Student: The target is a PTS EIIB type-2 domain-containing protein from Bacillota, and the sequence shown may be just one of its domains. Target sequence: MKIACVCAMGLGSSLILRMTVETALKQLHMKDVEVEVVDTSTARGSQADIIVSSHSFCEQLSDMGVAMIEVVNYTDANYIKEQLQKILFAQ
The binder is a nanobody, numbered straight along its chain. Starting sequence: QVQLQESGGGLVQAGGSLRLSCAASGSTSRIKVMGWYRQAPGKQRELVAVIVSGATRYADSVKGRFTISRDNAKNTVYLQMDSLRPEDTAVYYCNALIITRHSEDYWGQGTQVTVSS

Predicted complex (target, then binder):
């Protein structure tokens, strides 16, 4: 499974978002999940199963048909965990 | 297109065990979530177990008795059912999910499990 964190290629917010996603994955006891920080062009070629990003980037990528987690607070690991549970376990 | 084939159902006495298998074929590279559901006569279909990336979730009624596992090389998911009870009697359905913005599900035809007292 691959999760793409789509960010502007800045150091601070990219690192924070990746760490937050990895924290949520640890809380879910998920293994063998690849987490990448990418820009929009790399995201389109990445075969990501889930995109985690801001509203504007999720909107730009909406034509991909990929499941998305739209984030306002990049430090909110509990929110990301809840969204992952909805996508993955709420069948 | 994905096709799912369940096997391993049958008649078993209470306290016994069965192992269900579900083989996925076709365009399987996009299947990320697999699981088992069951439907008893006159009841709604319910989740039994689901697995994704090694993480598992079970219905409360089966925790500690049932174990879901997956062989990615064979595109096959298993349900080990131990300490079976008459209330586990149902048709068991395999499910596969492709994770998309609109969610795409595939279902098997089901396999009957009957637990006699």
């Amino acid at each position: 499974m691959k999760i793409a964190c789509v960010c502007a290629m800045g150091l601070g917010s990219s690192l924070i978002l990746r760490m937050t996603v990895e924290t949520a994955l640890k809380q879910l006891h998920m293994k063998d999940v690849e987490v990448e920080v990418v820009d929009t062009s790399t995201a389109r070629g990445s075969q990501a199963d889930i995109i985690v990003s801001s509203h504007s980037f999720c909107e730009q990528l909406s034509d991909m048909g990929v499941a998305m987690i739209e984030v306002v607070n990049y430090t909110d690991a509990n929110y990301i965990k809840e969204q992952l549970q909805k996508i993955l376990f709420a069948q | 297109q994905v096709q799912l084939q369940e096997s391993g159902g049958g008649l078993v006495q209470a306290g016994g065990s069965l192992r269900l298998s579900c083989a996925a074929s076709g365009s399987t590279s996009r299947i990320k979530v697999m699981g088992w559901y069951r439907q008893a006569p006159g009841k709604q279909r319910e989740l039994v177990a689901v697995i994704v990336s090694g993480a598992t979730r079970y219905a409360d009624s089966v925790k500690g008795r049932f174990t879901i596992s997956r062989d990615n090389a064979k595109n096959t998911v298993y349900l080990q059912m131990d300490s079976l009870r008459p209330e586990d009697t149902a048709v068991y359905y395999c499910n596969a999910l492709i994770i998309t913005r609109h969610s795409e599900d595939y279902w098997g035809q089901g396999t009957q499990v009957t637990v006699s007292s």
Which part of the target matters here?

Tutor: A patch made of helix residues L28, S62, I87, L88 and F89, strand residues M1, V33, I50 and A67, and loop residues H29, M30, K31, D49, G65, V66, A90 and Q91. It is mostly greasy, with a negative charge at D49 and a positive one at K31. All structures and binding effects discussed here are computed, not measured. The starting design has no reliable modelled placement on the target, so its contacts can't be read.

Student: Start with V52→A in CDR2, on the starting design. What does trimming that side chain do?

Tutor: It is predicted to be harmful, so the starting design stays the running best. Neither version has a trustworthy placement, so no contact explains the result. Alanine does offer less greasy surface than valine, which may matter.

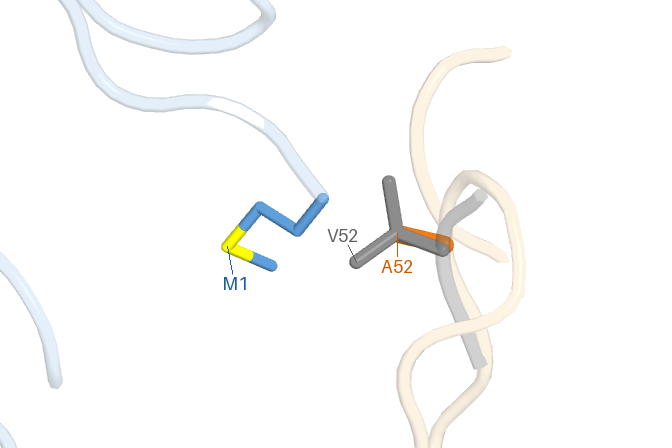
V52→A, with the old side chain in gray, the new one in orange and target residue M1 in blue. These views use one predicted model apiece and draw its polar contacts as dashes; a bond that most other predictions lack is treated as absent in the text.

Student: Next is T100→G in CDR3, which removes the side chain altogether.

Tutor: Predicted binding is reduced, and the change is not kept. The loop's position is uncertain before and after. Glycine makes a loop more flexible, a possible cost here, though the model can't confirm it.

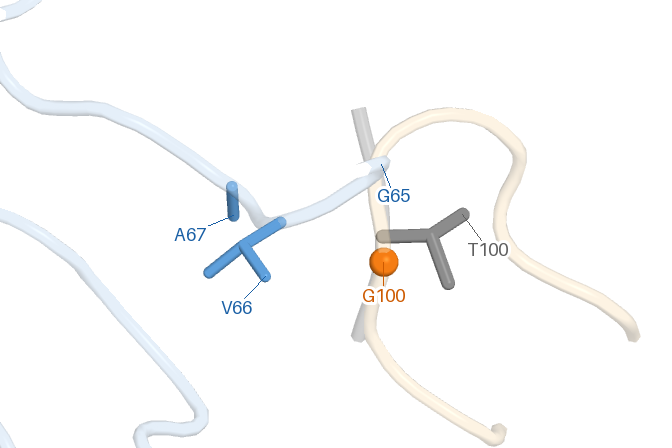
T100→G, drawn with target residues G65, V66 and A67.

Student: What about K32→S in CDR1 together with S53→A in CDR2? One loses a positive charge, the other a hydroxyl.

Tutor: The pair is predicted to bind more weakly than the running best, which is still the start. With no dependable contacts for either residue, the effect can't be divided between them. Losing the charge is one plausible cause.

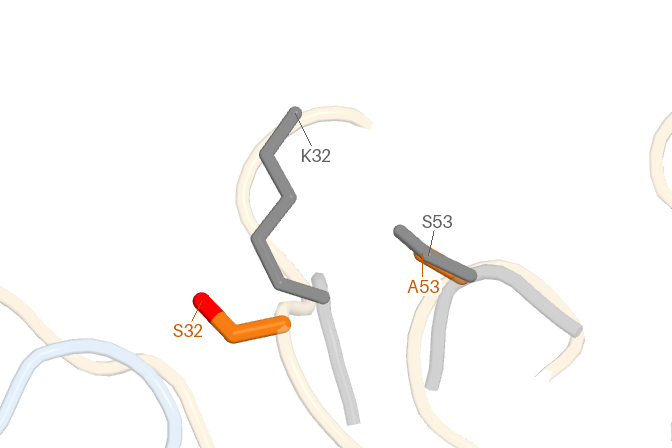
K32→S and S53→A, with no target residue close enough to be drawn.

Student: V50→W, also in CDR2, swaps a modest greasy side chain for a very large aromatic one.

Tutor: The modelled interaction gets weaker, so V50 stays. The placement is again too uncertain to show what either residue touches. Tryptophan's bulk may simply be hard to fit.

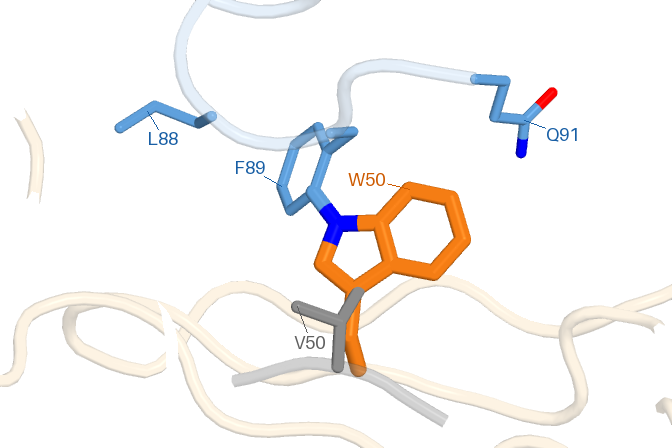
V50→W, drawn with target residues L88, F89 and Q91.

Student: Now V33→F in CDR1 with R101→P in CDR3.

Tutor: This design is predicted to be harmful, and the start remains the running best. Proline stiffens the chain and removes arginine's charge, while phenylalanine adds bulk. Any of these could contribute, but the contacts are unresolved and the two changes aren't separated.

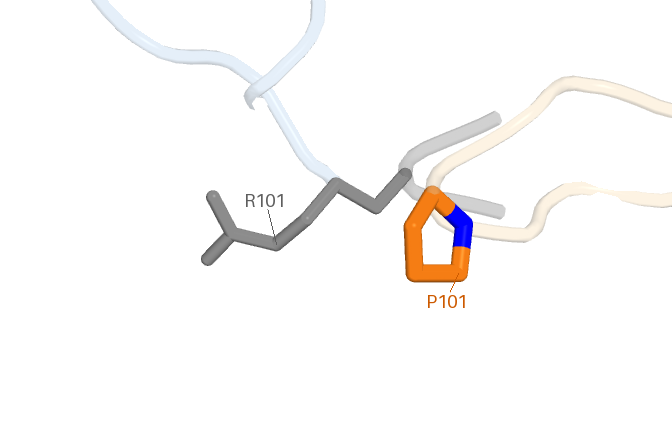
R101→P, with no target residue close enough to be drawn.

Student: A55→Y in CDR2, combined with T100→G?

Tutor: Predicted binding is weaker than the running best. T100→G is already harmful alone on this same background, so the pair says little about tyrosine. No reliable contacts exist to settle it.

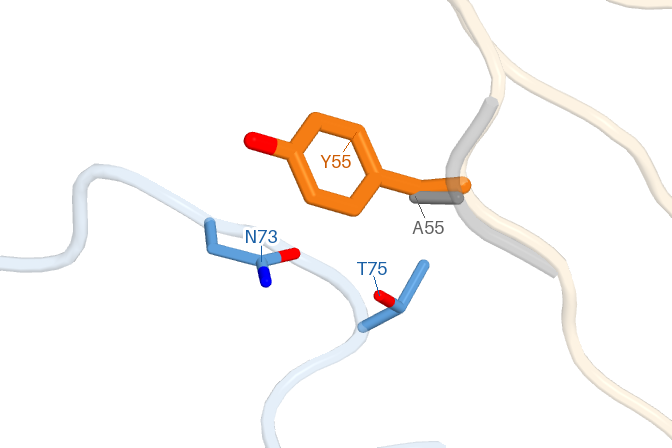
A55→Y, drawn with target residues N73 and T75.

Student: R101→Y in CDR3, by itself, trades a charge for an aromatic ring.

Tutor: It is predicted to bind more weakly, so R101 is retained. Neither side chain can be placed with confidence. The loss of positive charge is a reasonable suspect.

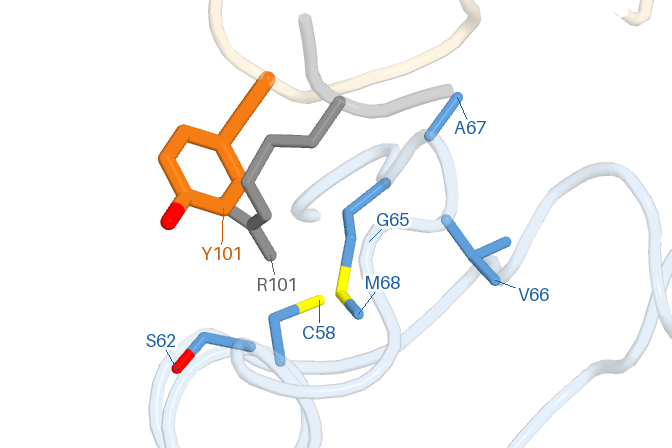
R101→Y, drawn with target residues C58, S62, G65, V66, A67 and M68.

Student: And R101→E, which reverses the charge at that position?

Tutor: Predicted binding is reduced here too, and the start is still the running best. That is consistent with a positive charge suiting position 101, but no partner for it can be identified on the target.

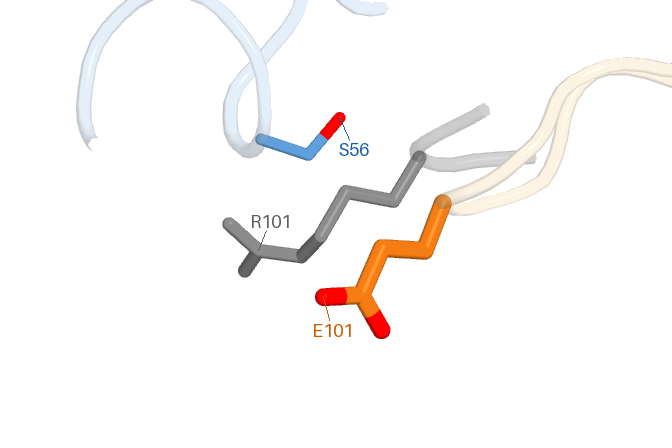
R101→E, drawn with target residue S56.

Student: Then L97→K and R101→K, both in CDR3. The first adds a positive charge, the second keeps one.

Tutor: The modelled interaction gets much stronger, and this becomes the running best. The binder can now be placed: K101 forms a backbone-to-backbone hydrogen bond with the target's G65 and rests against it, while K97 has no steady contact. Keeping a positive charge at 101 fits the earlier results there, but neither lysine can be given the credit alone.

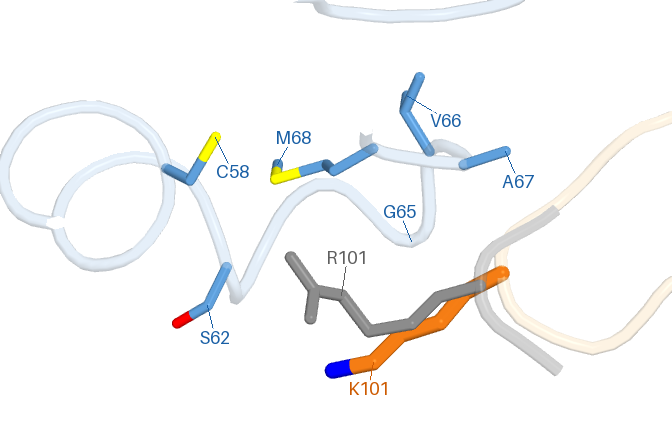
R101→K, drawn with target residues C58, S62, G65, V66, A67 and M68.

Student: On that design, K32→R in CDR1 comes with V52→A in CDR2. K32 pairs its charge with the target's D49 and also lies against M1, while V52 touches L88 and F89.

Tutor: Together they are predicted to be helpful, and both are carried forward. R32 keeps the contacts with M1 and D49, including the salt bridge. A52 keeps L88 but loses F89. Arginine may suit D49 slightly better, but the pair isn't separated, and V52→A alone is harmful on the unplaced starting design.

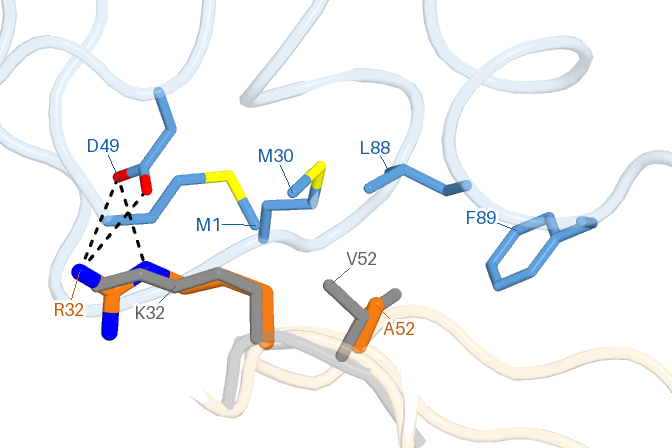
K32→R and V52→A, drawn with target residues M1, M30, D49, L88 and F89.

Student: A52→L and A55→M enlarge two small CDR2 residues. A52 sits on L88, and A55 on L28 and M30.

Tutor: Predicted binding is much weaker, so both alanines stay. L52 reaches M1 as well as L88, and M55 swaps L28 for F89, yet S53 loses its backbone hydrogen bond with the target's K31. The larger side chains may push this loop out of place.

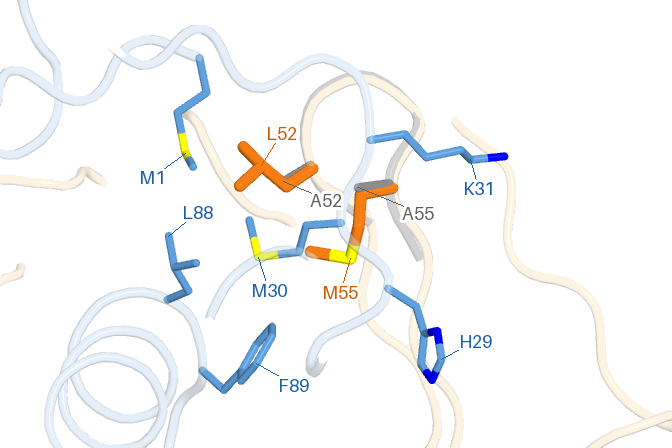
A52→L and A55→M, drawn with target residues M1, H29, M30, K31, L88 and F89.

Student: A52→L with S53→Q, then. S53 touches M30 and has that backbone bond to K31.

Tutor: Predicted binding is essentially unchanged, and the running best is kept. The binder adopts a different pose: L52 leaves L88 for M1, and Q53 makes its backbone bond with M1 instead of K31. One set of contacts seems to make up for the other.

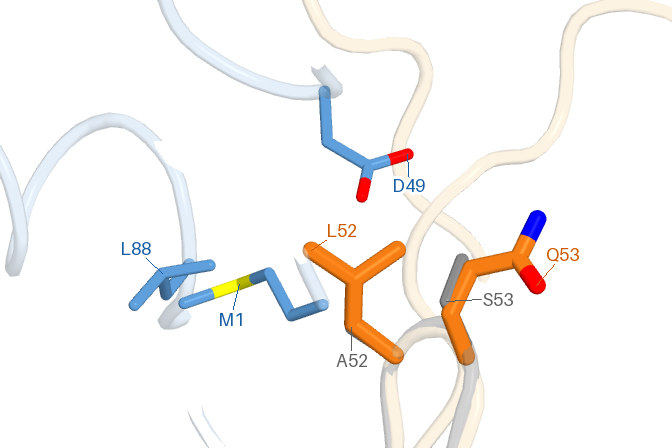
A52→L and S53→Q, drawn with target residues M1, D49 and L88.

Student: A55→V in CDR2 plus K101→F in CDR3?

Tutor: The pair is predicted to be harmful. V55 keeps M30 but exchanges L28 for F89, and F101 retains both the backbone bond and the contact with G65. The listed contacts therefore don't explain the drop; the lost positive charge at 101 may contribute.

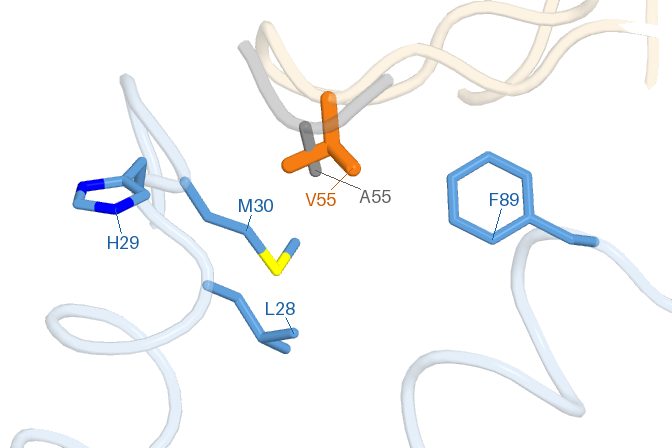
A55→V, drawn with target residues L28, H29, M30 and F89.

Student: S53→E and A55→F, side by side in CDR2, add a negative charge and a large ring.

Tutor: The modelled interaction gets weaker, so neither is adopted. E53 loses the backbone bond to K31 and only grazes M1, while F55 touches M1 and M30 but not L28. The pose shifts, and R32 no longer rests on M1 or D49. Y37 and K97 gain contacts with A90 and I87, without enough predicted benefit. Bulk at 55 may drive the shift, but the pair can't show it.

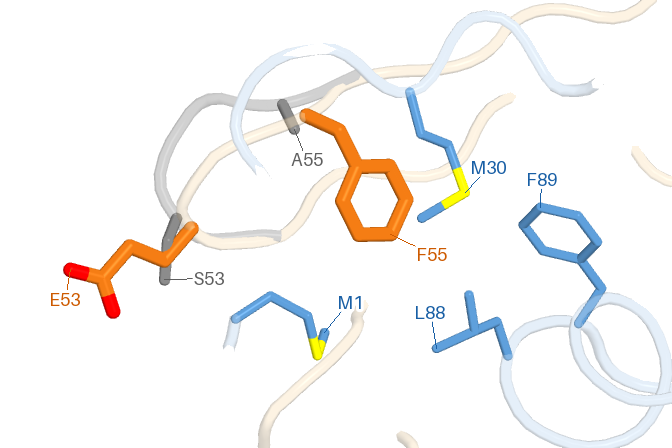
S53→E and A55→F, drawn with target residues M1, M30, L88 and F89.

Student: T100→G returns, now on the placed running best, where T100 only just meets G65, V66 and A67.

Tutor: This time it is predicted to be helpful, and G100 joins the running best. Its own slight contacts are the same, but Y37 now meets Q91, and I99 meets D49 and I50. Glycine's flexibility may help the neighbouring loop settle. Why the same change is harmful on the starting design is unclear, since nothing could be placed there.

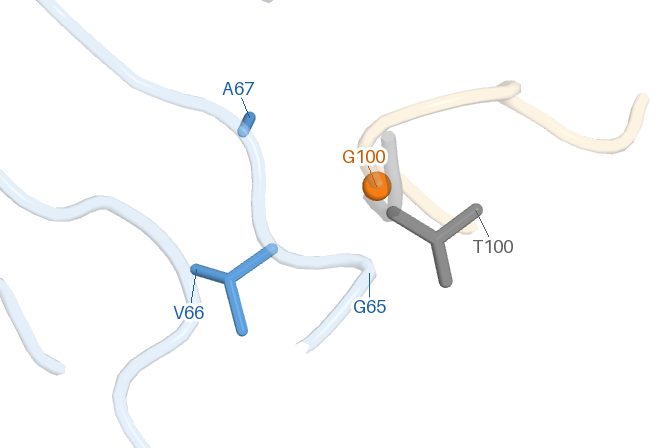
T100→G, drawn with target residues G65, V66 and A67.

Student: G54→A with R57→K, both in CDR2. G54 lies near H29, and R57 covers F89.

Tutor: Predicted binding is reduced. A54 still only brushes H29, and K57 still lies on F89. S53 exchanges its backbone bond to K31 for one from its side chain to K31's backbone. Arginine's flat, charged group may suit the aromatic F89 better than lysine does, but the pair leaves that open.

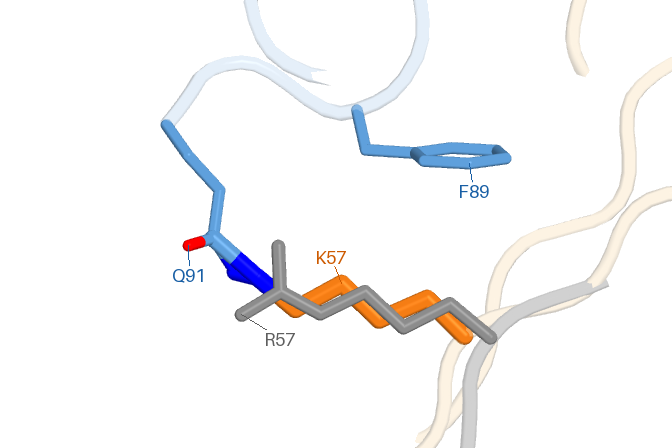
R57→K, drawn with target residues F89 and Q91.

Student: A52→P and S53→D, also in CDR2? A52 now touches both L88 and F89.

Tutor: The design is predicted to bind far more weakly. P52 barely reaches M1 and M30, and D53 grazes M1 without the backbone bond to K31. The pose shifts, costing R32 its contact with M1 and A55 its contact with L28. Proline's rigidity may disturb the loop, though aspartate's share is unknown.

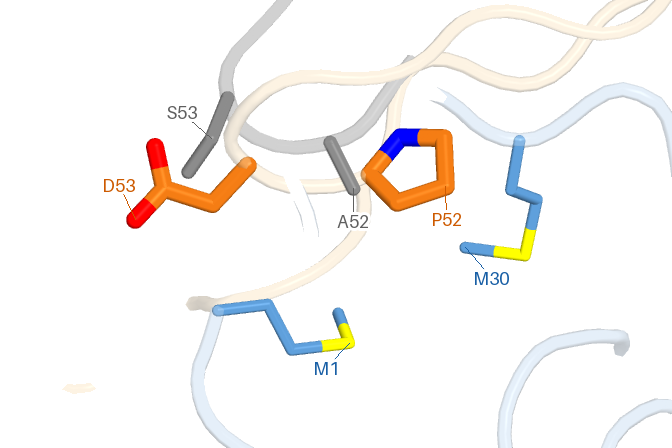
A52→P and S53→D, drawn with target residues M1 and M30.

Student: Finally A52→L alone, on the same running best.

Tutor: It is predicted to be strongly harmful, and A52 remains. L52 gains M1 and D49 and keeps L88, but loses F89. The pose shifts, and R32 gives up its contacts with M1 and D49. Leucine's extra size probably displaces its neighbours.

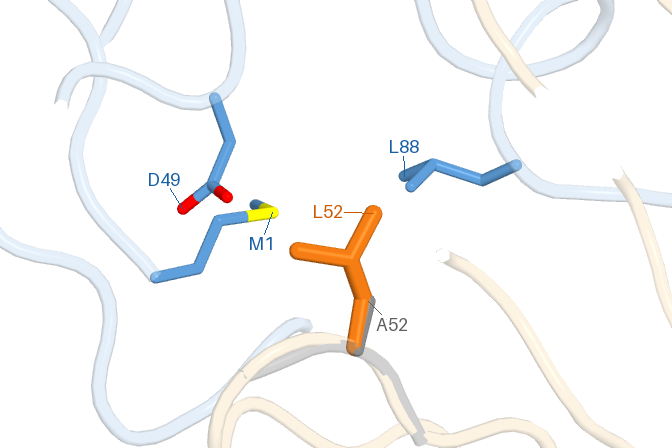
A52→L, drawn with target residues M1, D49 and L88.

Student: So which design is the overall best?

Tutor: The one carrying R32, A52, K97, G100 and K101. It is predicted to bind far better than the start, with moderate confidence in its interface. Final sequence: QVQLQESGGGLVQAGGSLRLSCAASGSTSRIRVMGWYRQAPGKQRELVAVIASGATRYADSVKGRFTISRDNAKNTVYLQMDSLRPEDTAVYYCNAKIIGKHSEDYWGQGTQVTVSS

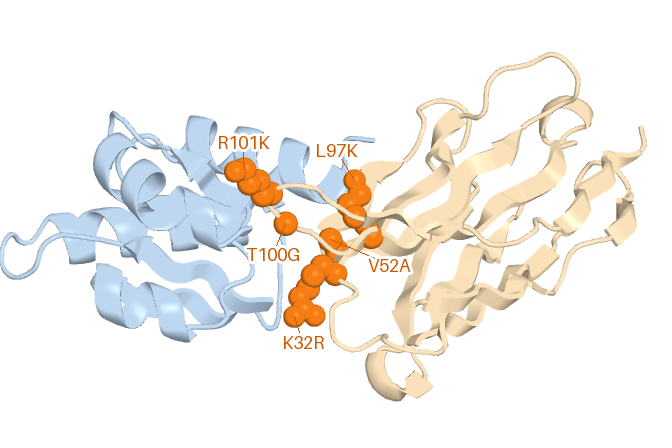
The whole final complex, with the target in pale blue, the binder in pale orange and the side chains that differ from the start as orange spheres.

Student: What does this target want from a binder?

Tutor: The predictions favor a positive side chain at 32, where arginine pairs with D49 and lies on M1. In CDR2 they favor small residues. Leucine at 52 is strongly harmful alone, though neutral alongside S53→Q, and every larger residue tried at 55 appears in a weaker design, always with a partner change. S53 is best left able to make its backbone bond to K31; acidic residues there appear only in weaker pairs. R57 and V50 cover F89, V33 meets L88, and tryptophan at 50 is best avoided.

In CDR3, lysine at 101 sits beside G65, and the uncharged or acidic replacements tried there all belong to weaker designs. K97 hydrogen-bonds through its side chain to A90's backbone, and greasy I99 meets I50, I87 and D49. Glycine at 100 helps only once the binder is placed, so its value depends on context. Overall, the predictions favor positive charge near D49, modest greasy contacts over L88 and F89, and no bulk that shifts the CDR2 loop.